# Designing a minibinder for a Cellulomonas DUF385 domain-containing protein

Target sequence: MTSRRNALVLAVVRSPAHRILGRVRELRYTGPRSGADVRLPVEMVEHGDALVVLVGRATTKRWWRAFREPWPVVVTTGRRERHGIGQVLTADDPRRAAAAAAYQAVSPARVGPDDVLVLITPS

Starting binder: DESEEEKERYFEEIEKRVKRLLAKIAKKEGAPSEDNLEELAELEEELLEALAELYYEKNFYEED

The predicted pose of the binder on its target:
């Protein structure tokens, strides 16, 4: 069910109608341990030339763990692809405050010190 | 059992509707005209409504 729902949302994200999903984009990467081709629909916020992801209910998810170390990703919206490096911003990362502020500027979500943020920088 | 089967059928109906709308949108994007632009806007609104039914019924999840 969840996998099928994600595939359906990704079909819309990659279609000409992608804008109806607002800031949702396809995050694609190779699982660093499994080698699996991972594709996820994820809300992303522009922050300069980077993208910021807030991981909802992070304790129940495993995908963000791939980004404990910098890891290559491809972000797709419609037919446009952006290559980047995804990395979790730990609480002591000097970039975290600005990334959280950028996210909160366009989203009602509040970013706390224990929330997981992933920064995607251009590569 | 039957409750789970009903949820599966509900998802399948929304899935069919989304796929049908995407096909119509792609076809009209390939042949733009003033009438097609209005129909595209209507199709996109219907698509948003269909997705909202999925989104509100179940939490959005990422794969491991």
């Amino acid at each position: 069910m969840t996998s099928r729902r994600n595939a359906l949302v990704l079909a819309v994200v990659r279609s000409p109608a992608h804008r109806i999903l607002g800031r949702v984009r396809e995050l694609r990467y190779t699982g660093p341990r499994s080698g699996a081709d991972v594709r996820l629909p994820v809300e992303m916020v522009e922050h300069g030339d980077a993208l910021v992801v807030l991981v909802g209910r992070a304790t129940t998810k495993r995908w963000w763990r791939a980004f404990r170390e910098p890891w290559p990703v491809v972000v797709t919206t419609g037919r446009r692809e952006r290559h980047g490096i995804g990395q979790v911003l730990t609480a002591d990362d000097p970039r975290r405050a600005a990334a959280a502020a950028a996210y909160q500027a366009v989203s009602p979500a509040r970013v706390g010190p224990d929330d997981v943020l992933v920064l995607i920088t251009p590569s | 059992d039957e409750s789970e089967e009903e949820k599966e059928r509900y998802f399948e109906e929304i899935e069919k509707r989304v796929k049908r709308l995407l096909a119509k949108i792609a076809k009209k994007e390939g042949a733009p005209s003033e009438d097609n632009l209005e129909e595209l806007a209507e199709l996109e609104e219907e698509l948003l409504e269909a997705l909202a039914e999925l989104y509100y019924e179940k939490n959005f999840y990422e794969e491991d």

All structures and binding outcomes here are computer predictions, not measurements.

## The binder's two helices

Problem: How does a variant fare with lysine in place of Leu48 and phenylalanine in place of Tyr55? In the binder's second helix, the old residues graze the target's Ile20 and Arg5, respectively.

Solution: The pair is predicted to boost binding greatly and becomes the parent sequence, the best design so far and the basis for further replacements. Lys48 and binder Leu51 now rest against target Ile20, while Phe55 has no consistent partner. Better packing around Ile20 may help, but neither replacement can be credited alone.

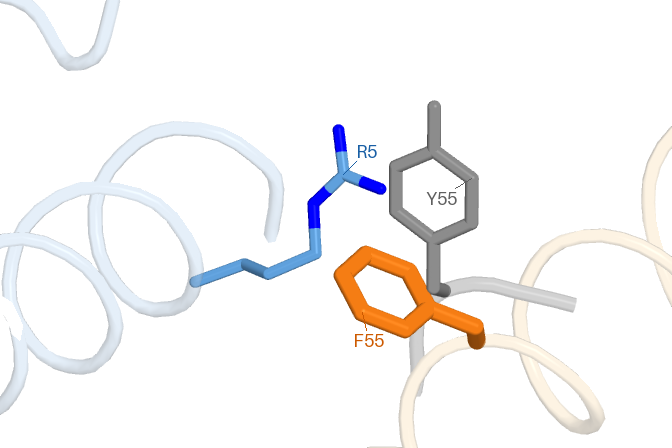
Phenylalanine (orange) in place of Tyr55 (gray), near target Arg5 (blue). The close-ups each come from a single predicted structure, whose polar contacts are dashed; some don't hold up in repeat predictions, and the text doesn't count them.

Problem: In the first helix, Glu15 forms a salt bridge with target Arg4 and touches Leu8. What about tryptophan in its place?

Solution: Predicted binding diminishes sharply. Trp15 meets target Ala7 and Leu8, and binder Glu12 picks up Arg4, but binder Leu51 leaves target Ile20 and Leu21. The bulky ring probably shifts the helices' fit.

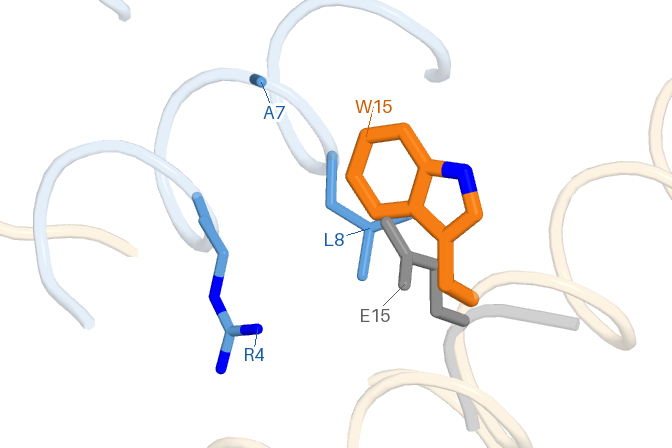
Tryptophan in place of Glu15, with target Arg4, Ala7 and Leu8.

Problem: What follows from leucine in place of both Glu44 and Lys58? In the second helix, the former brushes target Ala17 and Ile20, and the latter Arg5.

Solution: This variant is predicted to diminish binding. Leu44 sits closer against Ala17 and Ile20, and Leu58 still only skims Arg5, so the contacts do not explain the decline.

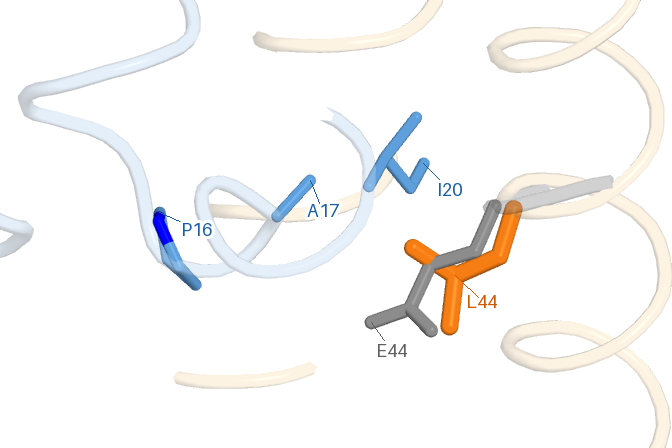
Leucine in place of Glu44, with target Pro16, Ala17 and Ile20.

Problem: First-helix Leu22 lies against target Ala11 and Val12, and Lys48 against Ile20. What happens with lysine in place of Leu22 and glutamate in place of Lys48?

Solution: Together they are predicted to diminish binding severely, and no reliable bound arrangement emerges. Burying a charge at 22 is a plausible cause, though Glu48 may contribute.

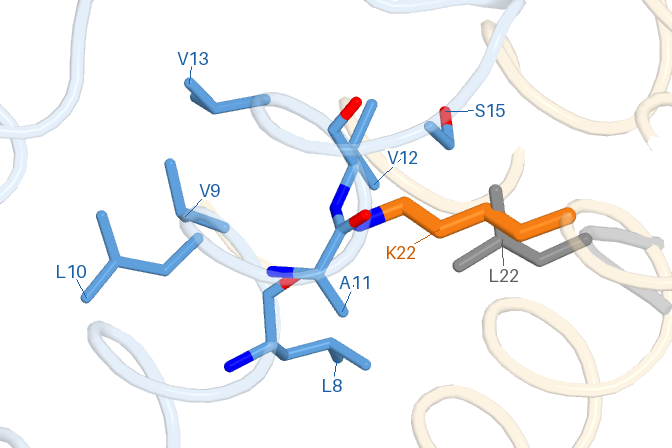
Lysine in place of Leu22, overlaid on the parent's pose near target Ala11 and Val12.

Problem: Consider phenylalanine in place of first-helix Lys7, which grazes target Met1, and tryptophan in place of Leu22, which meets Ala11 and Val12. How does binding respond?

Solution: Again the predicted loss is large, and the binder's placement is uncertain. Tryptophan may be too big for a site that suits leucine, but Phe7 cannot be ruled out.

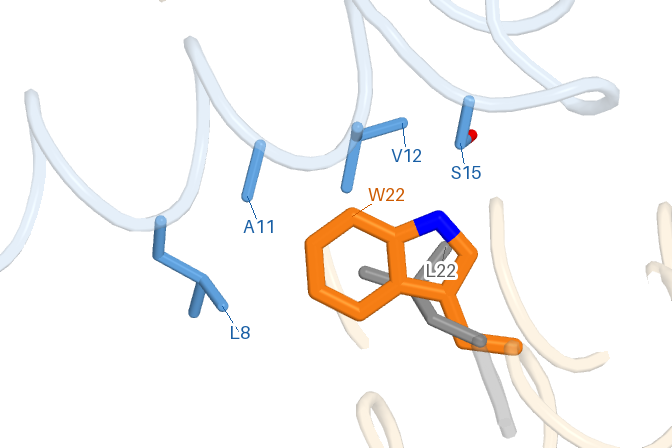
Tryptophan in place of Leu22, with target Leu8, Ala11, Val12 and Ser15.

## Edges of the interface

Problem: Lys58 only skims target Arg5. What does methionine in its place do?

Solution: Predicted binding holds steady, and the parent sequence stays. Met58 makes no lasting contact, suggesting that this position contributes little in this setting.

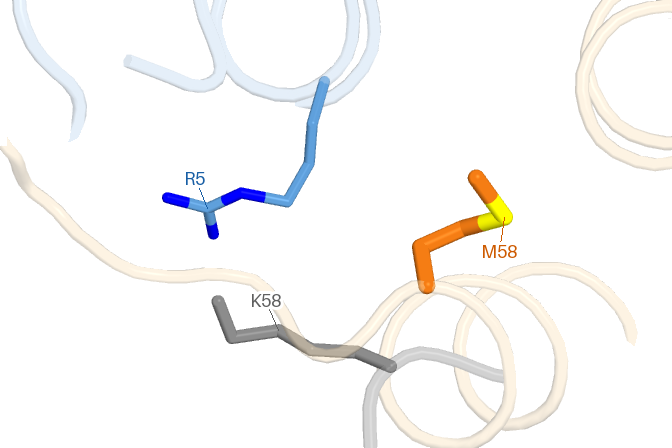
Methionine in place of Lys58, near target Arg5.

Problem: What about histidine in place of Glu12, a first-helix residue in faint contact with target Arg4?

Solution: The variant is predicted to bind about as well and is not kept. His12 is just as peripheral, so the lost charge probably matters little.

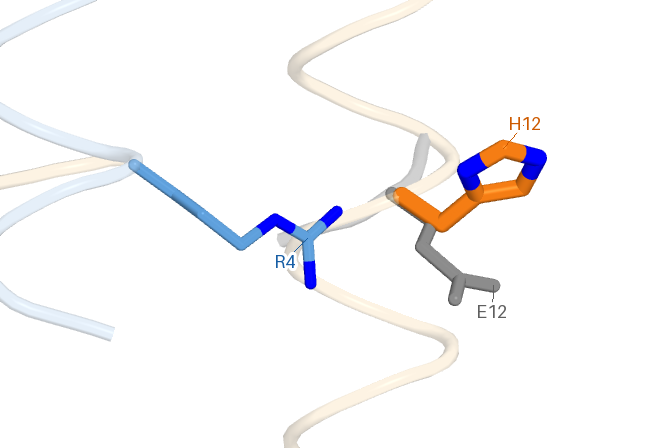
Histidine in place of Glu12, near target Arg4.

Problem: Glu44 brushes target Ala17 and Ile20, and Lys58 brushes Arg5. What comes of arginine in place of Glu44 and glutamine in place of Lys58?

Solution: The combination is predicted to diminish binding greatly, leaving no dependable pose. Arg44 might be repelled by nearby target Arg19, which pairs with Glu44 in the starting design, but the two replacements are not separated.

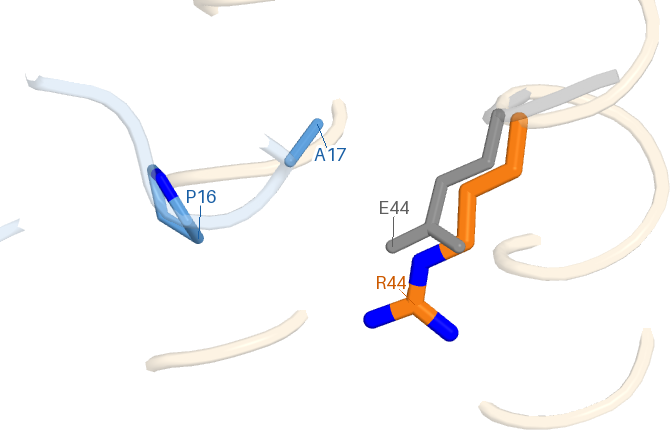
Arginine in place of Glu44, overlaid on the parent's pose near target Pro16 and Ala17.

## The hydrophobic patch and its flanks

Problem: Second-helix Leu51 nestles against target Val12, Ile20 and Leu21. How does tyrosine in its place fare?

Solution: It is predicted to diminish binding. Tyr51 reaches Val9 and keeps Leu21 but loses Val12 and Ile20. A rigid ring with a polar tip likely fits this greasy patch poorly.

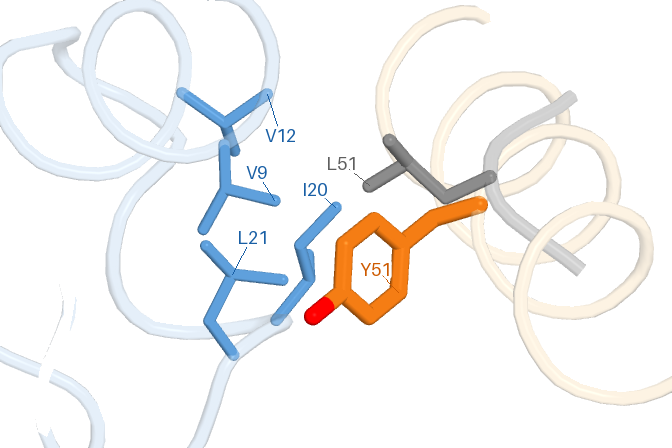
Tyrosine in place of Leu51, with target Val9, Val12, Ile20 and Leu21.

Problem: First-helix Glu8 forms a salt bridge with target Arg4. What is the effect of glutamine in its place?

Solution: Little changes in predicted binding, so the parent sequence remains. Gln8 merely grazes target Met1 and Arg4, but binder Glu12 takes over the bridge and binder Glu63 pairs with target Lys61, perhaps compensating.

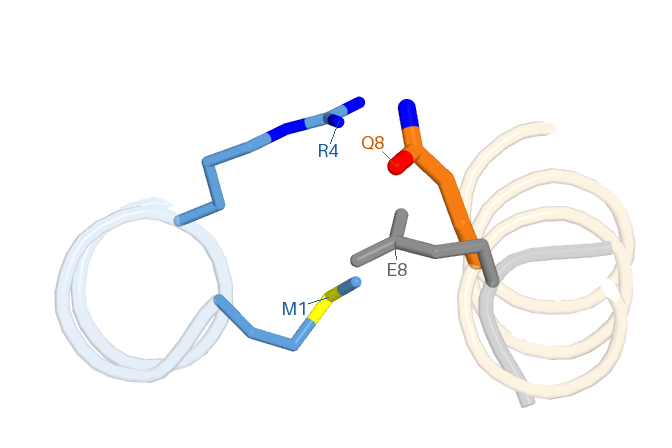
Glutamine in place of Glu8, with target Met1 and Arg4.

Problem: What happens with methionine in place of Leu47, which leans on target Ile20 from the second helix?

Solution: Predicted binding diminishes. Met47 still meets Ile20, so the contacts offer no clear reason.

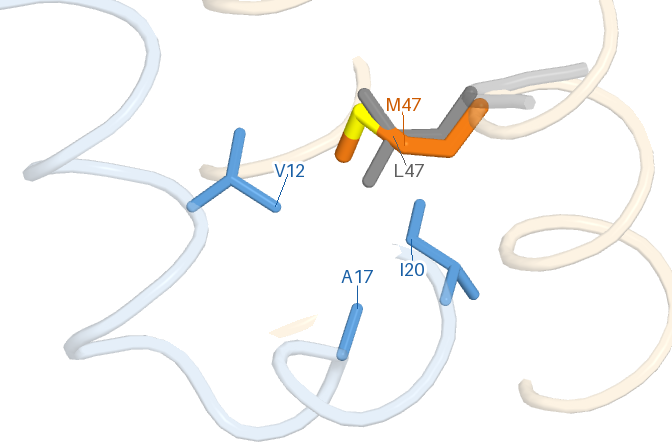
Methionine in place of Leu47, with target Val12, Ala17 and Ile20.

Problem: First-helix Phe11 covers target Met1, Arg4, Arg5 and Leu8. What about methionine in its place?

Solution: The replacement is predicted to diminish binding. Met11 retains only Arg5, suggesting that a broad ring is needed to span this stretch.

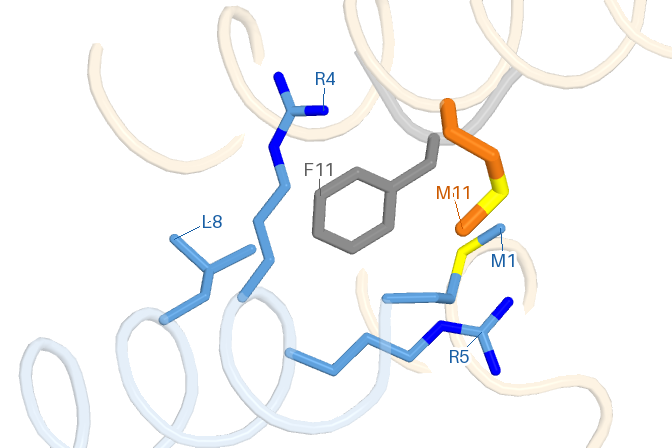
Methionine in place of Phe11, with target Met1, Arg4, Arg5 and Leu8.

Problem: How does the variant with methionine in place of Leu51 fare, given that the leucine contacts target Val12, Ile20 and Leu21?

Solution: A boost in binding is predicted, making this the new parent sequence. Met51 gives up Ile20 and reaches Val9, as tyrosine does, but also keeps Val12 alongside Leu21. Its slim, flexible chain probably follows the surface better.

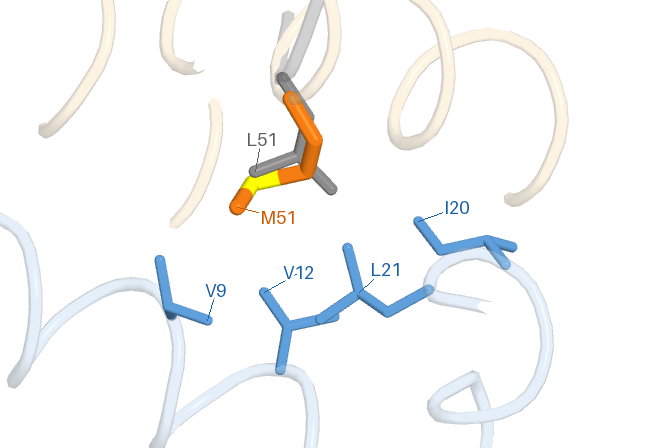
Methionine in place of Leu51, with target Val9, Val12, Ile20 and Leu21.

## The second helix and the tail

Problem: Lys58 now rests on target Arg5, while Asp64, at the tip of the binder's tail, grazes Thr2. What follows from methionine in place of Lys58 and glutamine in place of Asp64?

Solution: The pair is predicted to boost binding, and both are carried forward. Met58 lies against target Arg5 and Val9, and Gln64 makes backbone hydrogen bonds with target Gly56 and Lys61. Methionine alone is neutral in an earlier parent, which hints at the tail, but Met58 has new contacts here and may share the credit.

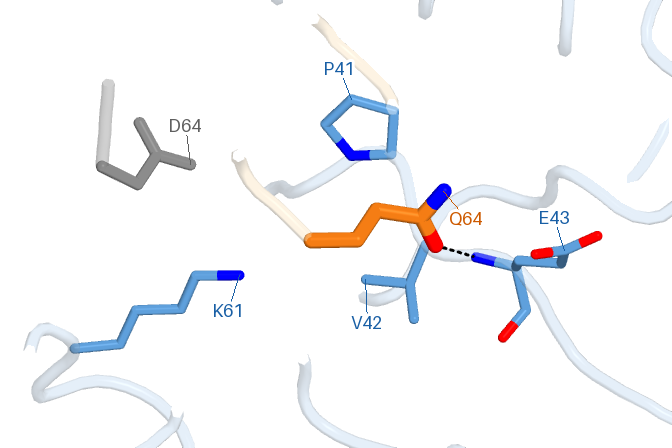
Glutamine in place of Asp64, with the old binder overlaid on the new pose near target Pro41, Val42, Glu43 and Lys61.

Problem: In this parent sequence, Phe55 presses on target Val9 and Leu21. What does threonine in its place do?

Solution: Predicted binding diminishes steeply. Thr55 holds no steady contact, and binder Ile25 and Gln64 lose target Ala17 and Lys61, respectively. A short, polar side chain probably leaves the hydrophobic patch uncovered.

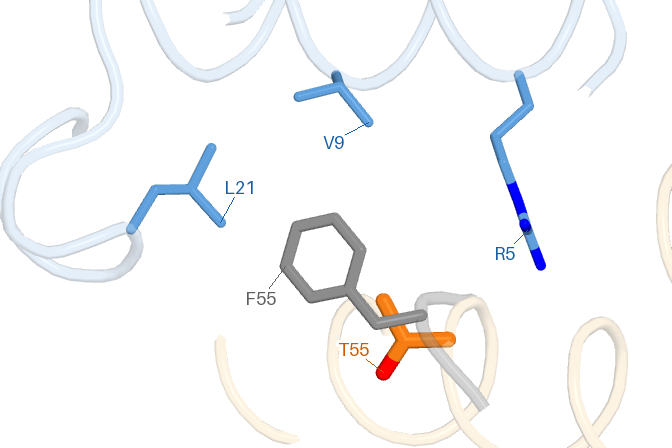
Threonine in place of Phe55, with target Arg5, Val9 and Leu21.

Problem: What about isoleucine in place of Leu54, a second-helix neighbor of target Leu8?

Solution: Even this small replacement is predicted to diminish binding. The Leu8 contact persists, so the cause is unclear, though isoleucine's branching near the backbone may suit the helix less.

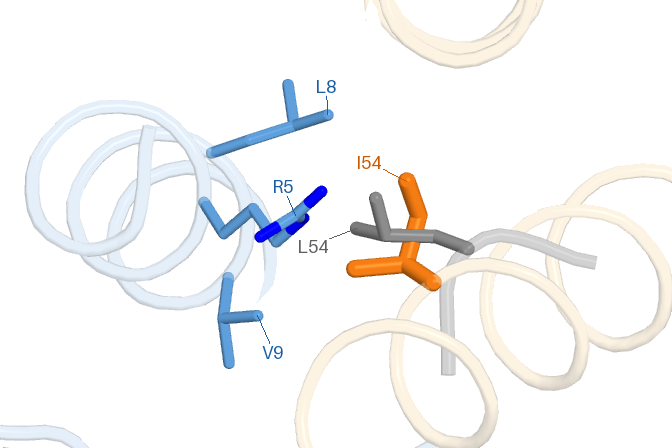
Isoleucine in place of Leu54, with target Arg5, Leu8 and Val9.

Problem: In the tail, Tyr61 skims target Glu43, and Gln64 hydrogen-bonds with Gly56 and Lys61. What comes of lysine in place of Tyr61 and arginine in place of Gln64?

Solution: Binding is predicted to stay much the same, and neither is retained. Both new residues lack stable contacts, but binder Glu62 gains a salt bridge with target Arg57. The tail seems able to trade one attachment for another.

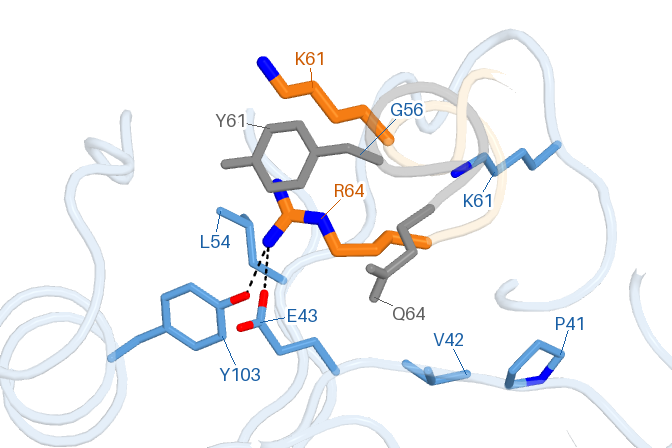
Lysine in place of Tyr61 and arginine in place of Gln64, with target Glu43, Gly56 and Lys61.

Problem: Tail residue Glu63 makes a backbone hydrogen bond with target Lys61. How does asparagine in its place fare?

Solution: It is predicted to boost binding and joins the parent sequence. Asn63 hardly touches Lys61, but binder Glu62 takes over that bond and pairs with target Arg57, while binder Phe55 reaches target Val24. The benefit is probably indirect, through repositioned neighbors.

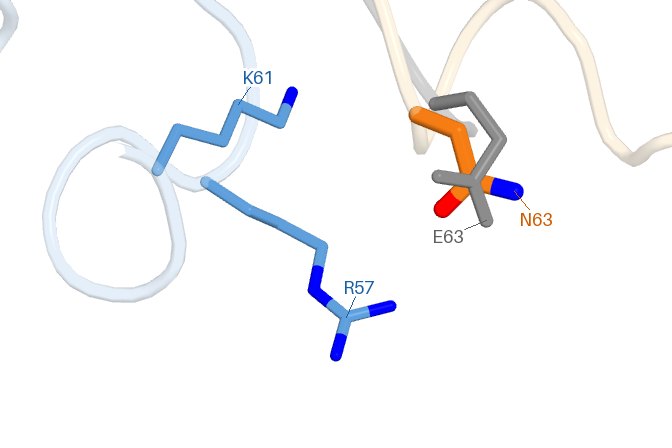
Asparagine in place of Glu63, with target Arg57 and Lys61.

Problem: Second-helix Glu57 lies against target Arg5 and forms a salt bridge with it. What happens with arginine in its place?

Solution: The reversal is predicted to diminish binding. Arg57 of the binder finds no lasting partner, and binder Glu8 also loses its bridge to Arg5. Repulsion between like charges is the likely cause.

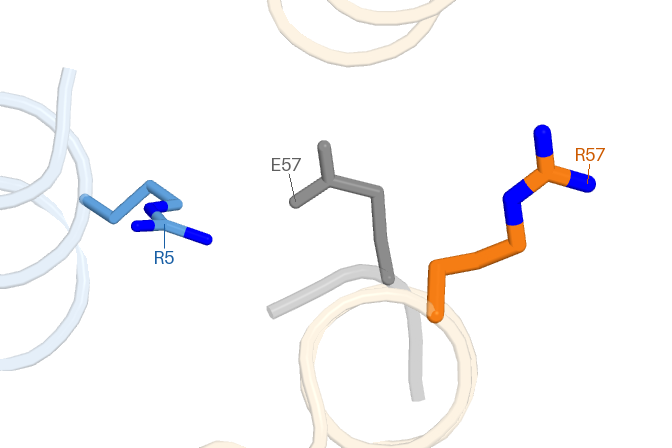
Arginine in place of Glu57, near target Arg5.

## What this target wants

The best design carries Lys48, Met51, Phe55, Met58, Asn63 and Gln64, and is predicted to bind far better than the start, with a confidently modelled interface.

Final binder: DESEEEKERYFEEIEKRVKRLLAKIAKKEGAPSEDNLEELAELEEELKEAMAELFYEMNFYENQ

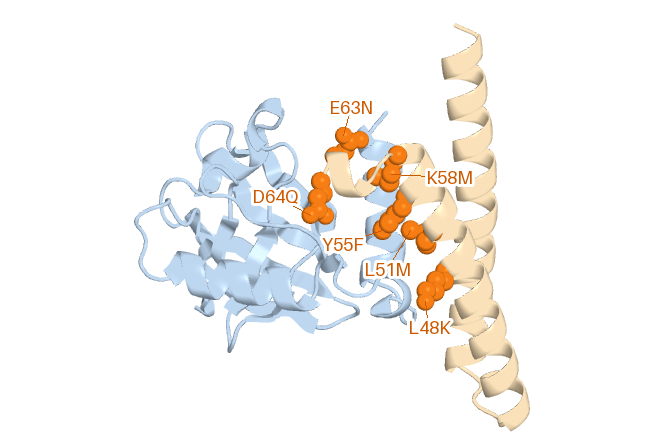
The final complex, with the target pale blue, the binder pale orange and the replaced side chains as orange spheres.

The predictions favor a well-fitted hydrophobic face over target Leu8, Val9, Val12, Ile20, Leu21 and Val24. On the binder, that means phenylalanine at 11 and 55, flexible methionine at 51, and leucine at 47 and 54. Leu22, Glu44 and Lys48 also appear worth keeping, though they are only ever changed in pairs.

Around that face, the predictions favor glutamates at binder positions 15 and 57, opposite target Arg4 and Arg5, and at 62, opposite target Arg57. Positions 8 and 12 are more tolerant, and the tail does best with neutral, polar residues at 63 and 64. The models disfavor large rings at 15 or 51, a small polar residue at 55, and positive charge at 57.